# Swapping side chains on an antibody against ribosomal protein uL29

Our target is large ribosomal subunit protein uL29 from Candidatus Doudnabacteria.

Here is its sequence: MATEFYQSVELRTKTPEQLQRILSERQEKYRHLRFKVSSREVKNHRELRYMRREIARIQTTLNQKRAGAQPAADATK

And here is the starting antibody Fv, with its heavy chain (HC) and light chain (LC) each numbered sequentially: VH: EVQLVQSGAEVKKPGESLRISCKGSGYTSDDDYFTWVRQMPGKGLEWMGRIDPDDSETNYSPSFQGHVTISADKSISTAYLQWSSLKASDTAMYYCARSRLDRSYILDYWGQGTLVTVSS VL: DIQMTQSPSSLSASVGDRVTITCRASQSVDLRLNWYQQKPGKAPKLLIYAALALQSGVPSRFSGSGSGTDFTLTISSLQPEDFATYYCQQYYNPSSLTFGQGTKVEIK

Predicted structure:
């Protein structure tokens, strides 16, 4: 079974409320898959790694939006 | 650099069997499905199906279910598309494509195509 | 299956023109839509993924917009090398990917 991963561009279009809902959903799917892998029902560990990465991307995007101000990432330095 | 190299052009008669191949090189461990796409002469792209080479999990478009077989050999990074009995309507260009695991349905890399001609 | 309908089927335009190609899905595909370019005799090439994101190595004159059912590929200033056929492709349903029928762009 293939899991559709959110791309960063997709996540940036979401509100904090939407991101929180997505985050909760992905954490639930991750917990379920981790159990299947540890019980050897699923043999491909790569999906677990990519789900962890997706969760991290969602959390980062959510944190950035909740901070309110865009970081002063002006590359004029 | 990822490259997908497909087997050469084929000229066949109706009723003959055929297997064409798509071999990948230059991979990272993050590569995902092999996908087959048909393009009939002068027509658009049609998704035929895909295979996860790690466990041979295969999905077919409803239009191709039962008409072709998709398989893979992970040990040589190769996917196959196979007909047991070709029809004239199978005349087309066949592309393989490959995606990355973190964007499994986005076709990042494409082979050069294999032209299959089926005529009586 | 989710039907993808492109408009127009073909067009002719001059170098420097702004070109827009639309893709309409029979039901919402969110942002799960890709755009590909295919030049005569060549394999398709990914241009835009997730409706909005420019693939690495693709010129910035290409852009994607839209969500849900209506999507647009824009070429801000058409170049001679942009003669090609363009396809949209949804991946909202991972069990049945579908392509639009294509839009052929000819350079006057």
């Amino acid at each position: 079974m293939a899991t559709e991963f959110y791309q960063s561009v997709e996540l940036r279009t979401k509100t904090p409320e939407q991101l929180q809902r997505i985050l909760s959903e992905r954490q639930e799917k991750y917990r379920h898959l981790r159990f299947k892998v540890s019980s050897r029902e699923v043999k491909n560990h790569r999906e677990l790694r990519y789900m962890r990465r997706e969760i991290a991307r969602i959390q980062t995007t959510l944190n950035q939006k909740r901070a309110g101000a865009q970081p002063a990432a002006d590359a004029t330095k | 650099e990822v490259q997908l190299v497909q087997s050469g052009a084929e000229v066949k008669k109706p009723g003959e069997s055929l297997r064409i191949s798509c071999k990948g090189s230059g991979y990272t461990s993050d590569d995902d499905y092999f996908t087959w796409v048909r393009q009939m002469p002068g027509k658009g792209l049609e998704w035929m199906g895909r295979i996860d080479p790690d466990d041979s999990e295969t999905n077919y478009s409803p239009s191709f279910q039962g008409h072709v077989t998709i398989s893979a050999d992970k040990s040589i990074s190769t996917a196959y598309l196979q007909w047991s009995s070709l029809k004239a309507s199978d005349t087309a260009m066949y592309y393989c494509a490959r995606s990355r695991l973190d964007r499994s349905y986005i076709l990042d890399y494409w082979g050069q195509g294999t032209l299959v001609t089926v005529s009586s | 299956d989710i039907q993808m309908t492109q408009s127009p089927s073909s067009l002719s335009a001059s170098v420097g023109d702004r070109v827009t190609i639309t893709c309409r899905a029979s039901q919402s595909v969110d942002l799960r839509l890709n755009w590909y370019q295919q030049k005569p005799g060549k394999a398709p090439k990914l241009l835009i993924y997730a409706a909005l994101a420019l693939q690495s190595g693709v010129p910035s004159r290409f852009s994607g917009s839209g969500s849900g059912t209506d999507f647009t590929l824009t070429i801000s200033s058409l170049q001679p090398e942009d003669f090609a056929t363009y396809y949209c492709q949804q991946y909202y349903n991972p069990s049945s990917l579908t392509f639009g029928q294509g839009t052929k762009v000819e350079i006057k």

Every structure and binding outcome you will meet here is a computer prediction, with no measurement behind it.

## HC R103S

We begin with R103S in HC CDR3, and computed binding goes up. The original arginine only grazes target Gln7, whereas the serine makes a hydrogen bond to target Glu4. Around it, LC Tyr91 comes to rest on Glu4 and HC Asp31 on target Arg46, although LC Arg32 gives up its salt bridge to Glu4.

You might expect arginine to be the natural partner for a glutamate, but a short hydroxyl side chain seems to fit this spot better. This design becomes the incumbent, our best so far and the one we build on.

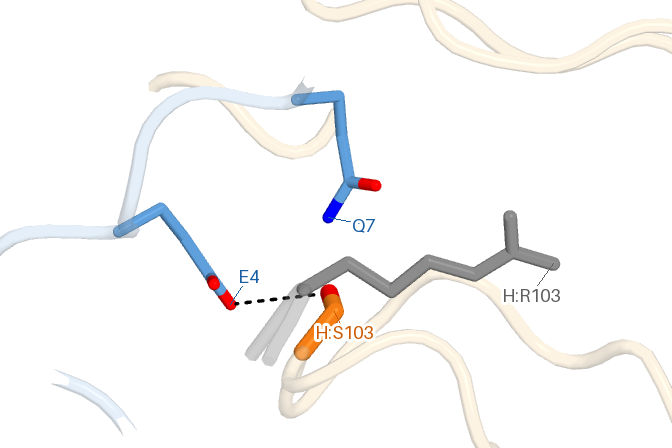
HC R103S is shown with target Glu4 and Gln7, with the old side chain gray, the new one orange and target residues blue. Throughout, dashed lines are the polar contacts of just the one model drawn; a bond that most other predictions lack is treated as absent in the text.

## HC D31E, LC L31H and LC R32H

Now take three CDR1 swaps together: HC D31E, LC L31H and LC R32H. This design is predicted to bind far worse, and it cannot be placed on the target with any certainty.

So we can only ask what it gives up. In the incumbent, HC Asp31 lies against target Arg46 and forms a salt bridge with target Arg49. LC Leu31 touches target Glu10, while LC Arg32 pairs with the charge of Glu10 and hydrogen-bonds to the backbone of target Glu4. Histidine is shorter than arginine and mostly neutral, so it is probably a weak substitute, but we cannot divide the blame among the swaps.

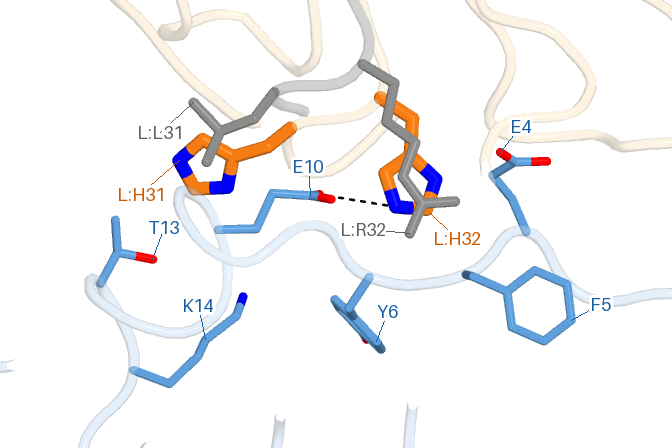
LC R32H and L31H are shown near target residues including Glu4, Glu10 and Thr13.

## LC R32E

What about LC R32E on its own? It is predicted to diminish binding sharply, again leaving no reliable model of the complex. The incumbent's arginine lies against target Glu4 and Glu10, so this swap would put a negative charge beside two acids. Repulsion and the loss of the salt bridge are the likely causes. Both designs that remove Arg32 fare very badly, which suggests that this patch needs its positive partner.

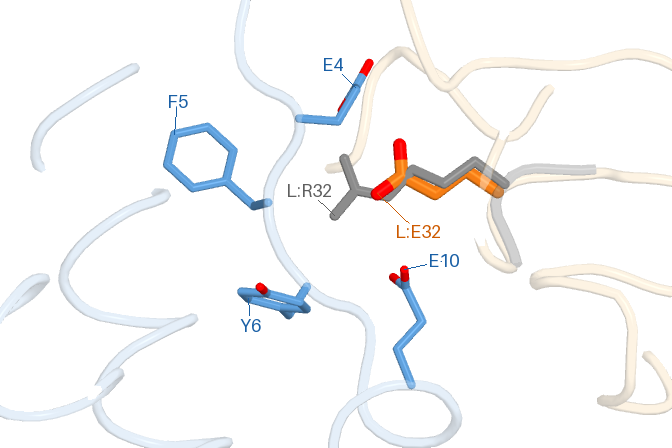
LC R32E, overlaid on the earlier design's pose, is shown with target Glu4, Phe5, Tyr6 and Glu10.

## HC S29E, HC D31F and LC L52V

Combining HC S29E and D31F with L52V in LC CDR2 gives a poorer predicted binder. HC position 29 has no lasting contact with either side chain. Phenylalanine at HC 31 cannot keep the salt bridge to target Arg49 and only brushes Arg46. The shorter valine at LC 52 hardly reaches target Val9, where leucine sits snugly. Either loss could matter, and this design does not separate them.

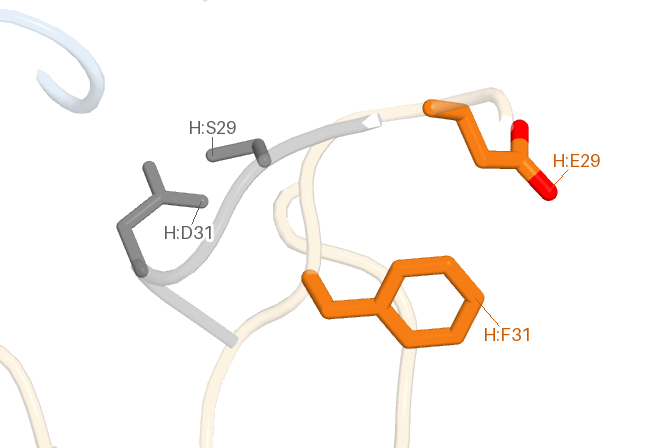
HC D31F and S29E are shown with the old binder overlaid on the new pose, and no target residue near enough to draw.

## LC L52W

With LC L52W alone, computed binding goes down. Tryptophan still rests on target Val9, as leucine does, but HC Ile106 loses touch with target Gln7, and LC Leu31 with target Glu10. Perhaps the large ring keeps its own contact by nudging its neighbors away from theirs.

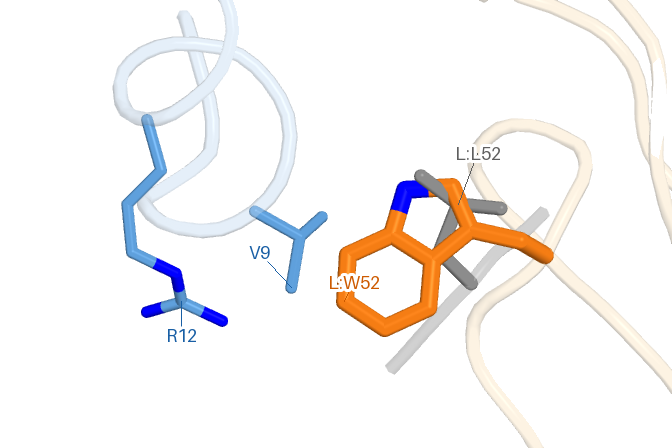
LC L52W is shown with target Val9 and Arg12.

## HC E57F

Moving to HC CDR2, E57F is predicted to be harmless, though it brings no gain. Neither the incumbent's glutamate nor the new phenylalanine holds a consistent contact with the target, which may be why such a big change in chemistry counts for so little. We keep the glutamate.

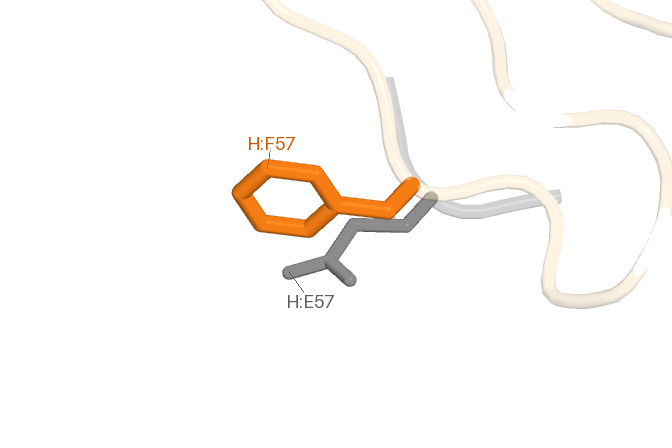
HC E57F is shown with the old binder overlaid on the new pose, and no target residue within drawing range.

## HC S103Q

Back in HC CDR3, S103Q is predicted to be harmful. The serine's hydrogen bond to target Glu4 disappears, and glutamine merely skims Glu4 and Gln7. Glutamine is perfectly capable of hydrogen bonding, so the trouble is presumably geometric. Like the original arginine, it may be too long to put its polar end in the right place.

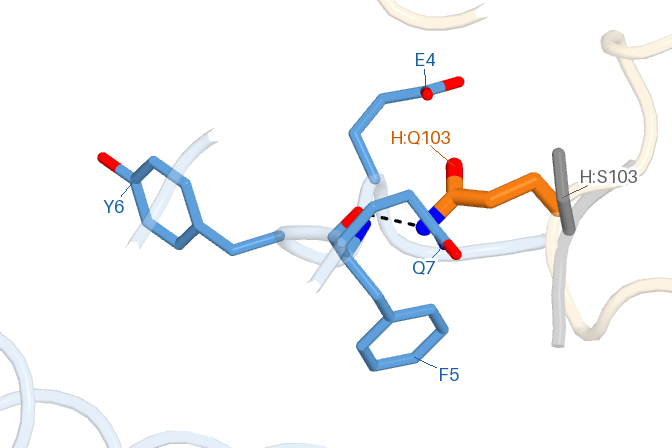
HC S103Q is shown with target Glu4, Phe5, Tyr6 and Gln7.

## HC I106F

Further along that loop, I106F makes a design that is predicted to bind worse. Isoleucine and phenylalanine both lean on target Gln7, so the contacts do not explain the drop. The incumbent keeps its isoleucine.

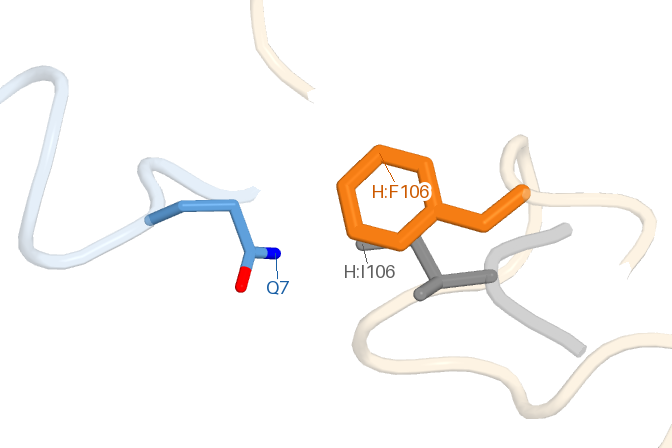
HC I106F is shown with target Gln7.

## HC Y33R, HC D52I and LC L52R

Next come Y33R in HC CDR1, D52I in HC CDR2 and LC L52R, and together they are predicted to diminish binding. Consider target Arg46. In the incumbent, HC Tyr33 lies against it, and HC Asp52 forms a salt bridge with it while hydrogen-bonding to target Asn44. Now isoleucine offers neither bond, and HC Arg33 brings a positive charge close to it.

Meanwhile, arginine at LC 52 makes only glancing contact with target Val9 and Thr13. The pose shifts, and HC Asp31 no longer nestles against Arg46, nor HC Asp102 against target Tyr50. The charge mismatch is a plausible culprit, but no swap here is tested alone.

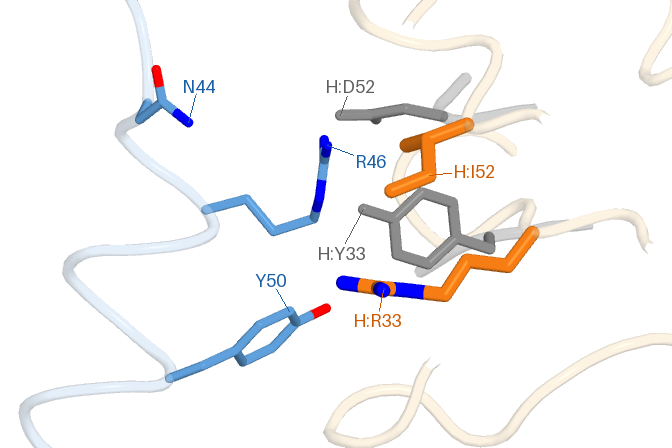
HC Y33R and D52I are shown with target Asn44, Arg46 and Tyr50.

## LC Y49T

The framework swap LC Y49T yields a poorer predicted binder. Tyrosine reaches target Gln7, while threonine, probably too short, makes no dependable contact. Notice that a residue outside the CDRs can be part of the interface too.

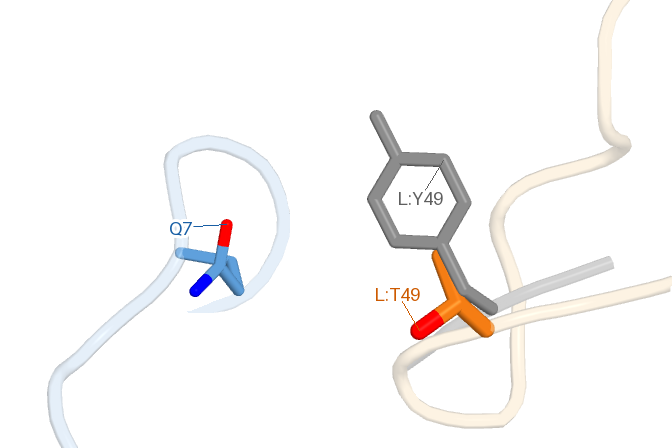
LC Y49T is shown with target Gln7.

## HC S29T

With S29T in HC CDR1, computed binding stays about level. Neither serine nor threonine engages the target consistently, so the extra methyl group appears to have nothing to act on. The incumbent stands.

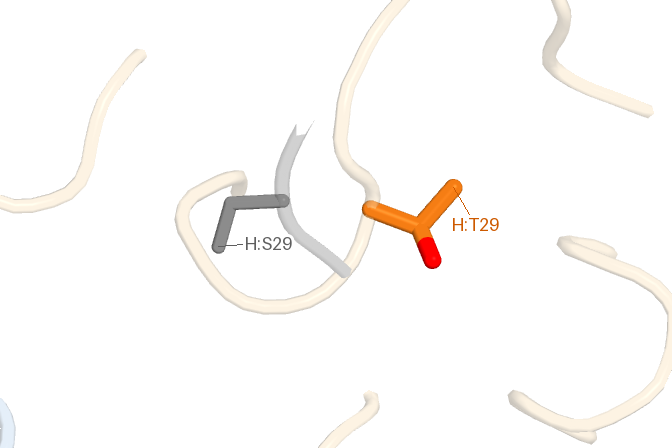
HC S29T is shown with the old binder overlaid on the new pose, and no target residue close enough to include.

## HC L101Y

Now L101Y, in HC CDR3, is predicted to boost binding. The incumbent's leucine contributes a hydrogen bond from its backbone to target Gln7. Tyrosine instead settles against target Phe5, Arg46, Glu47 and Tyr50, spanning the target's N-terminal loop and a helix.

An aromatic ring is well suited to lying among other rings and the long stems of charged side chains, and that broader contact probably explains the gain. We carry Tyr101 forward in the new incumbent.

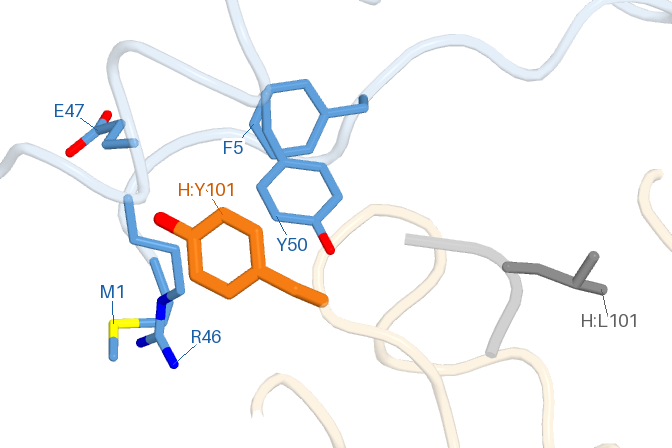
HC L101Y is shown with target Met1, Phe5, Arg46, Glu47 and Tyr50, with the old binder overlaid on the new pose.

## HC D102E

Next door, HC D102E is predicted to bind about as well as the incumbent. Both acids touch target Tyr50, form a salt bridge with target Arg57 and bond through their backbone to target Gln7. The longer glutamate also reaches target Arg53, but it loses contact with target Phe5, and LC Ala50 comes away from Gln7. The gains and losses seem to cancel, and we stay with aspartate.

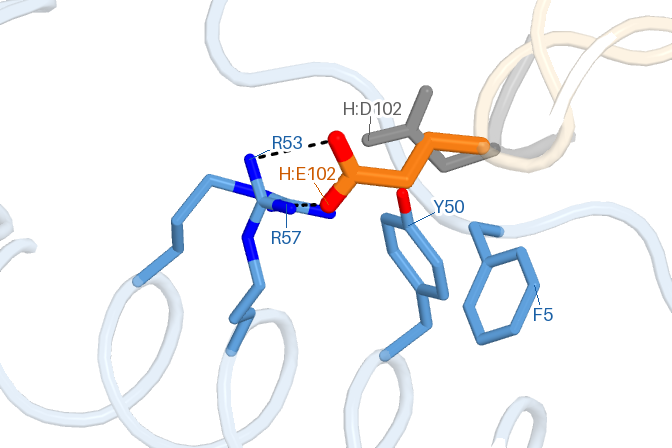
HC D102E is shown with target Phe5, Tyr50, Arg53 and Arg57.

## HC S104P, HC Y105S and LC A53G

Here we pair S104P and Y105S in HC CDR3 with A53G in LC CDR2, and the set is predicted to be helpful. Proline trades Ser104's hydrogen bond to target Glu4 for a close fit along target Ala2, Thr3 and Glu4. Where Tyr105 scarcely meets Glu4, serine bonds to it through both backbone and side chain. Glycine at LC 53 gives up most of alanine's contact with target Val9.

Elsewhere, HC Asp102 gains a main-chain hydrogen bond with the backbone of target Phe5, and HC Asp54 a salt bridge to target Arg46. LC Ala50 moves from target Gln7 to Glu10, and LC Asp30 is no longer close to that glutamate's like charge. Proline may steady the loop while serine takes over the bonding, but the credit belongs to the set. All three swaps enter the incumbent.

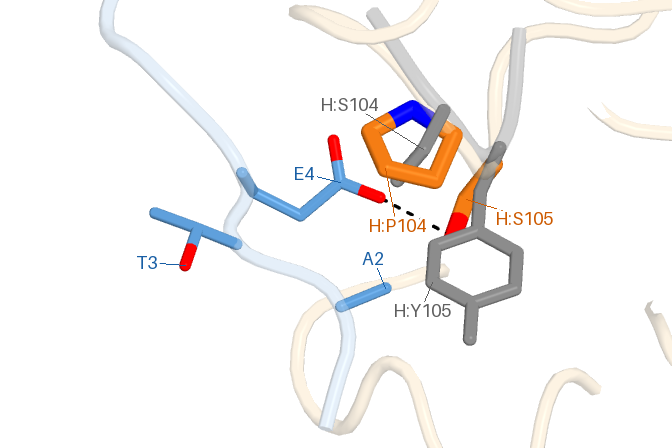
HC S104P and Y105S are shown with target Ala2, Thr3 and Glu4.

## LC Y91R

When we make Y91R in LC CDR3, computed binding goes down. Arginine keeps tyrosine's contact with target Glu4 and adds salt bridges to Glu4 and Glu10, while LC Arg32 gains a hydrogen bond to the Glu4 backbone. However, HC Tyr33 leaves target Ala2, and LC Leu52 leaves target Val9. Those losses, perhaps with the cost of burying a charge, apparently outweigh the new bonds. Tyrosine stays.

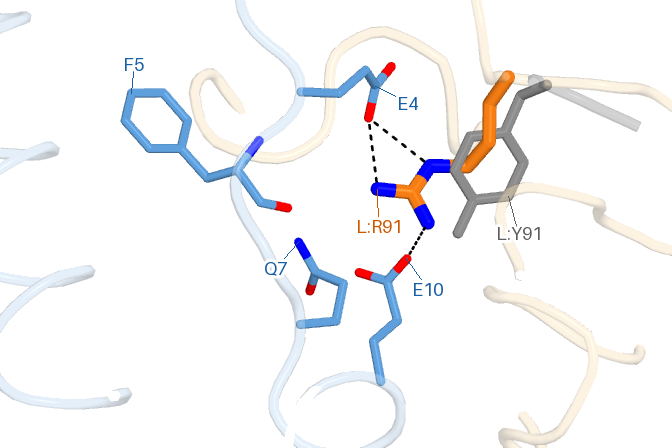
LC Y91R is shown with target Glu4, Phe5, Gln7 and Glu10.

## What this target wants

Our best design carries HC L101Y, R103S, S104P and Y105S, plus LC A53G. It is predicted to bind far better than the start, with a confidently modelled interface.

Here is its sequence: VH: EVQLVQSGAEVKKPGESLRISCKGSGYTSDDDYFTWVRQMPGKGLEWMGRIDPDDSETNYSPSFQGHVTISADKSISTAYLQWSSLKASDTAMYYCARSRYDSPSILDYWGQGTLVTVSS VL: DIQMTQSPSSLSASVGDRVTITCRASQSVDLRLNWYQQKPGKAPKLLIYAALGLQSGVPSRFSGSGSGTDFTLTISSLQPEDFATYYCQQYYNPSSLTFGQGTKVEIK

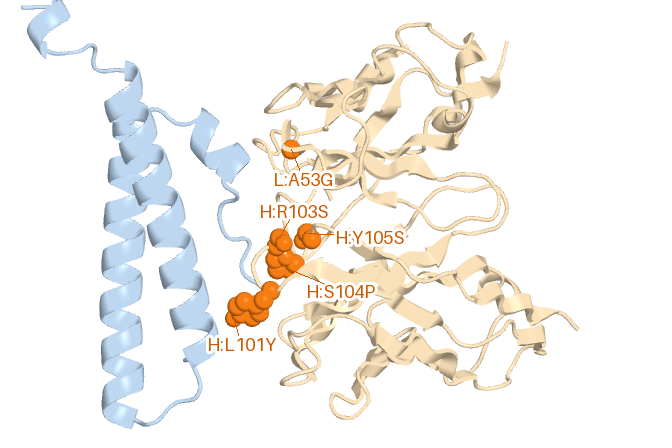
The whole final complex is shown with the target pale blue, the binder pale orange and side chains that differ from the start as orange spheres.

So what do the predictions favor? Along the target's N-terminal loop, they favor compact residues in HC CDR3: serine at 103, and proline and serine at 104 and 105, the latter two tested only together with LC Gly53. Between that loop and the helix bearing target Arg46 and Tyr50, they favor a tyrosine ring at HC 101.

They also favor matched charges. HC Asp31, Asp52 and Asp54 gather around target Arg46, and either acid at HC 102 pairs with target Arg57. Opposite target Glu10, keep the positive charge of LC Arg32. For close-fitting contacts, keep HC Ile106 on target Gln7, LC Tyr49 and Leu52 by target Val9, and LC Tyr91 on target Glu4.

The predictions argue against like charges facing Glu10 or, less certainly, Arg46, against long side chains at HC 103, and against bulky rings at HC 106 or LC 52. And as LC Y91R shows, a new salt bridge may not pay when contacts elsewhere are lost.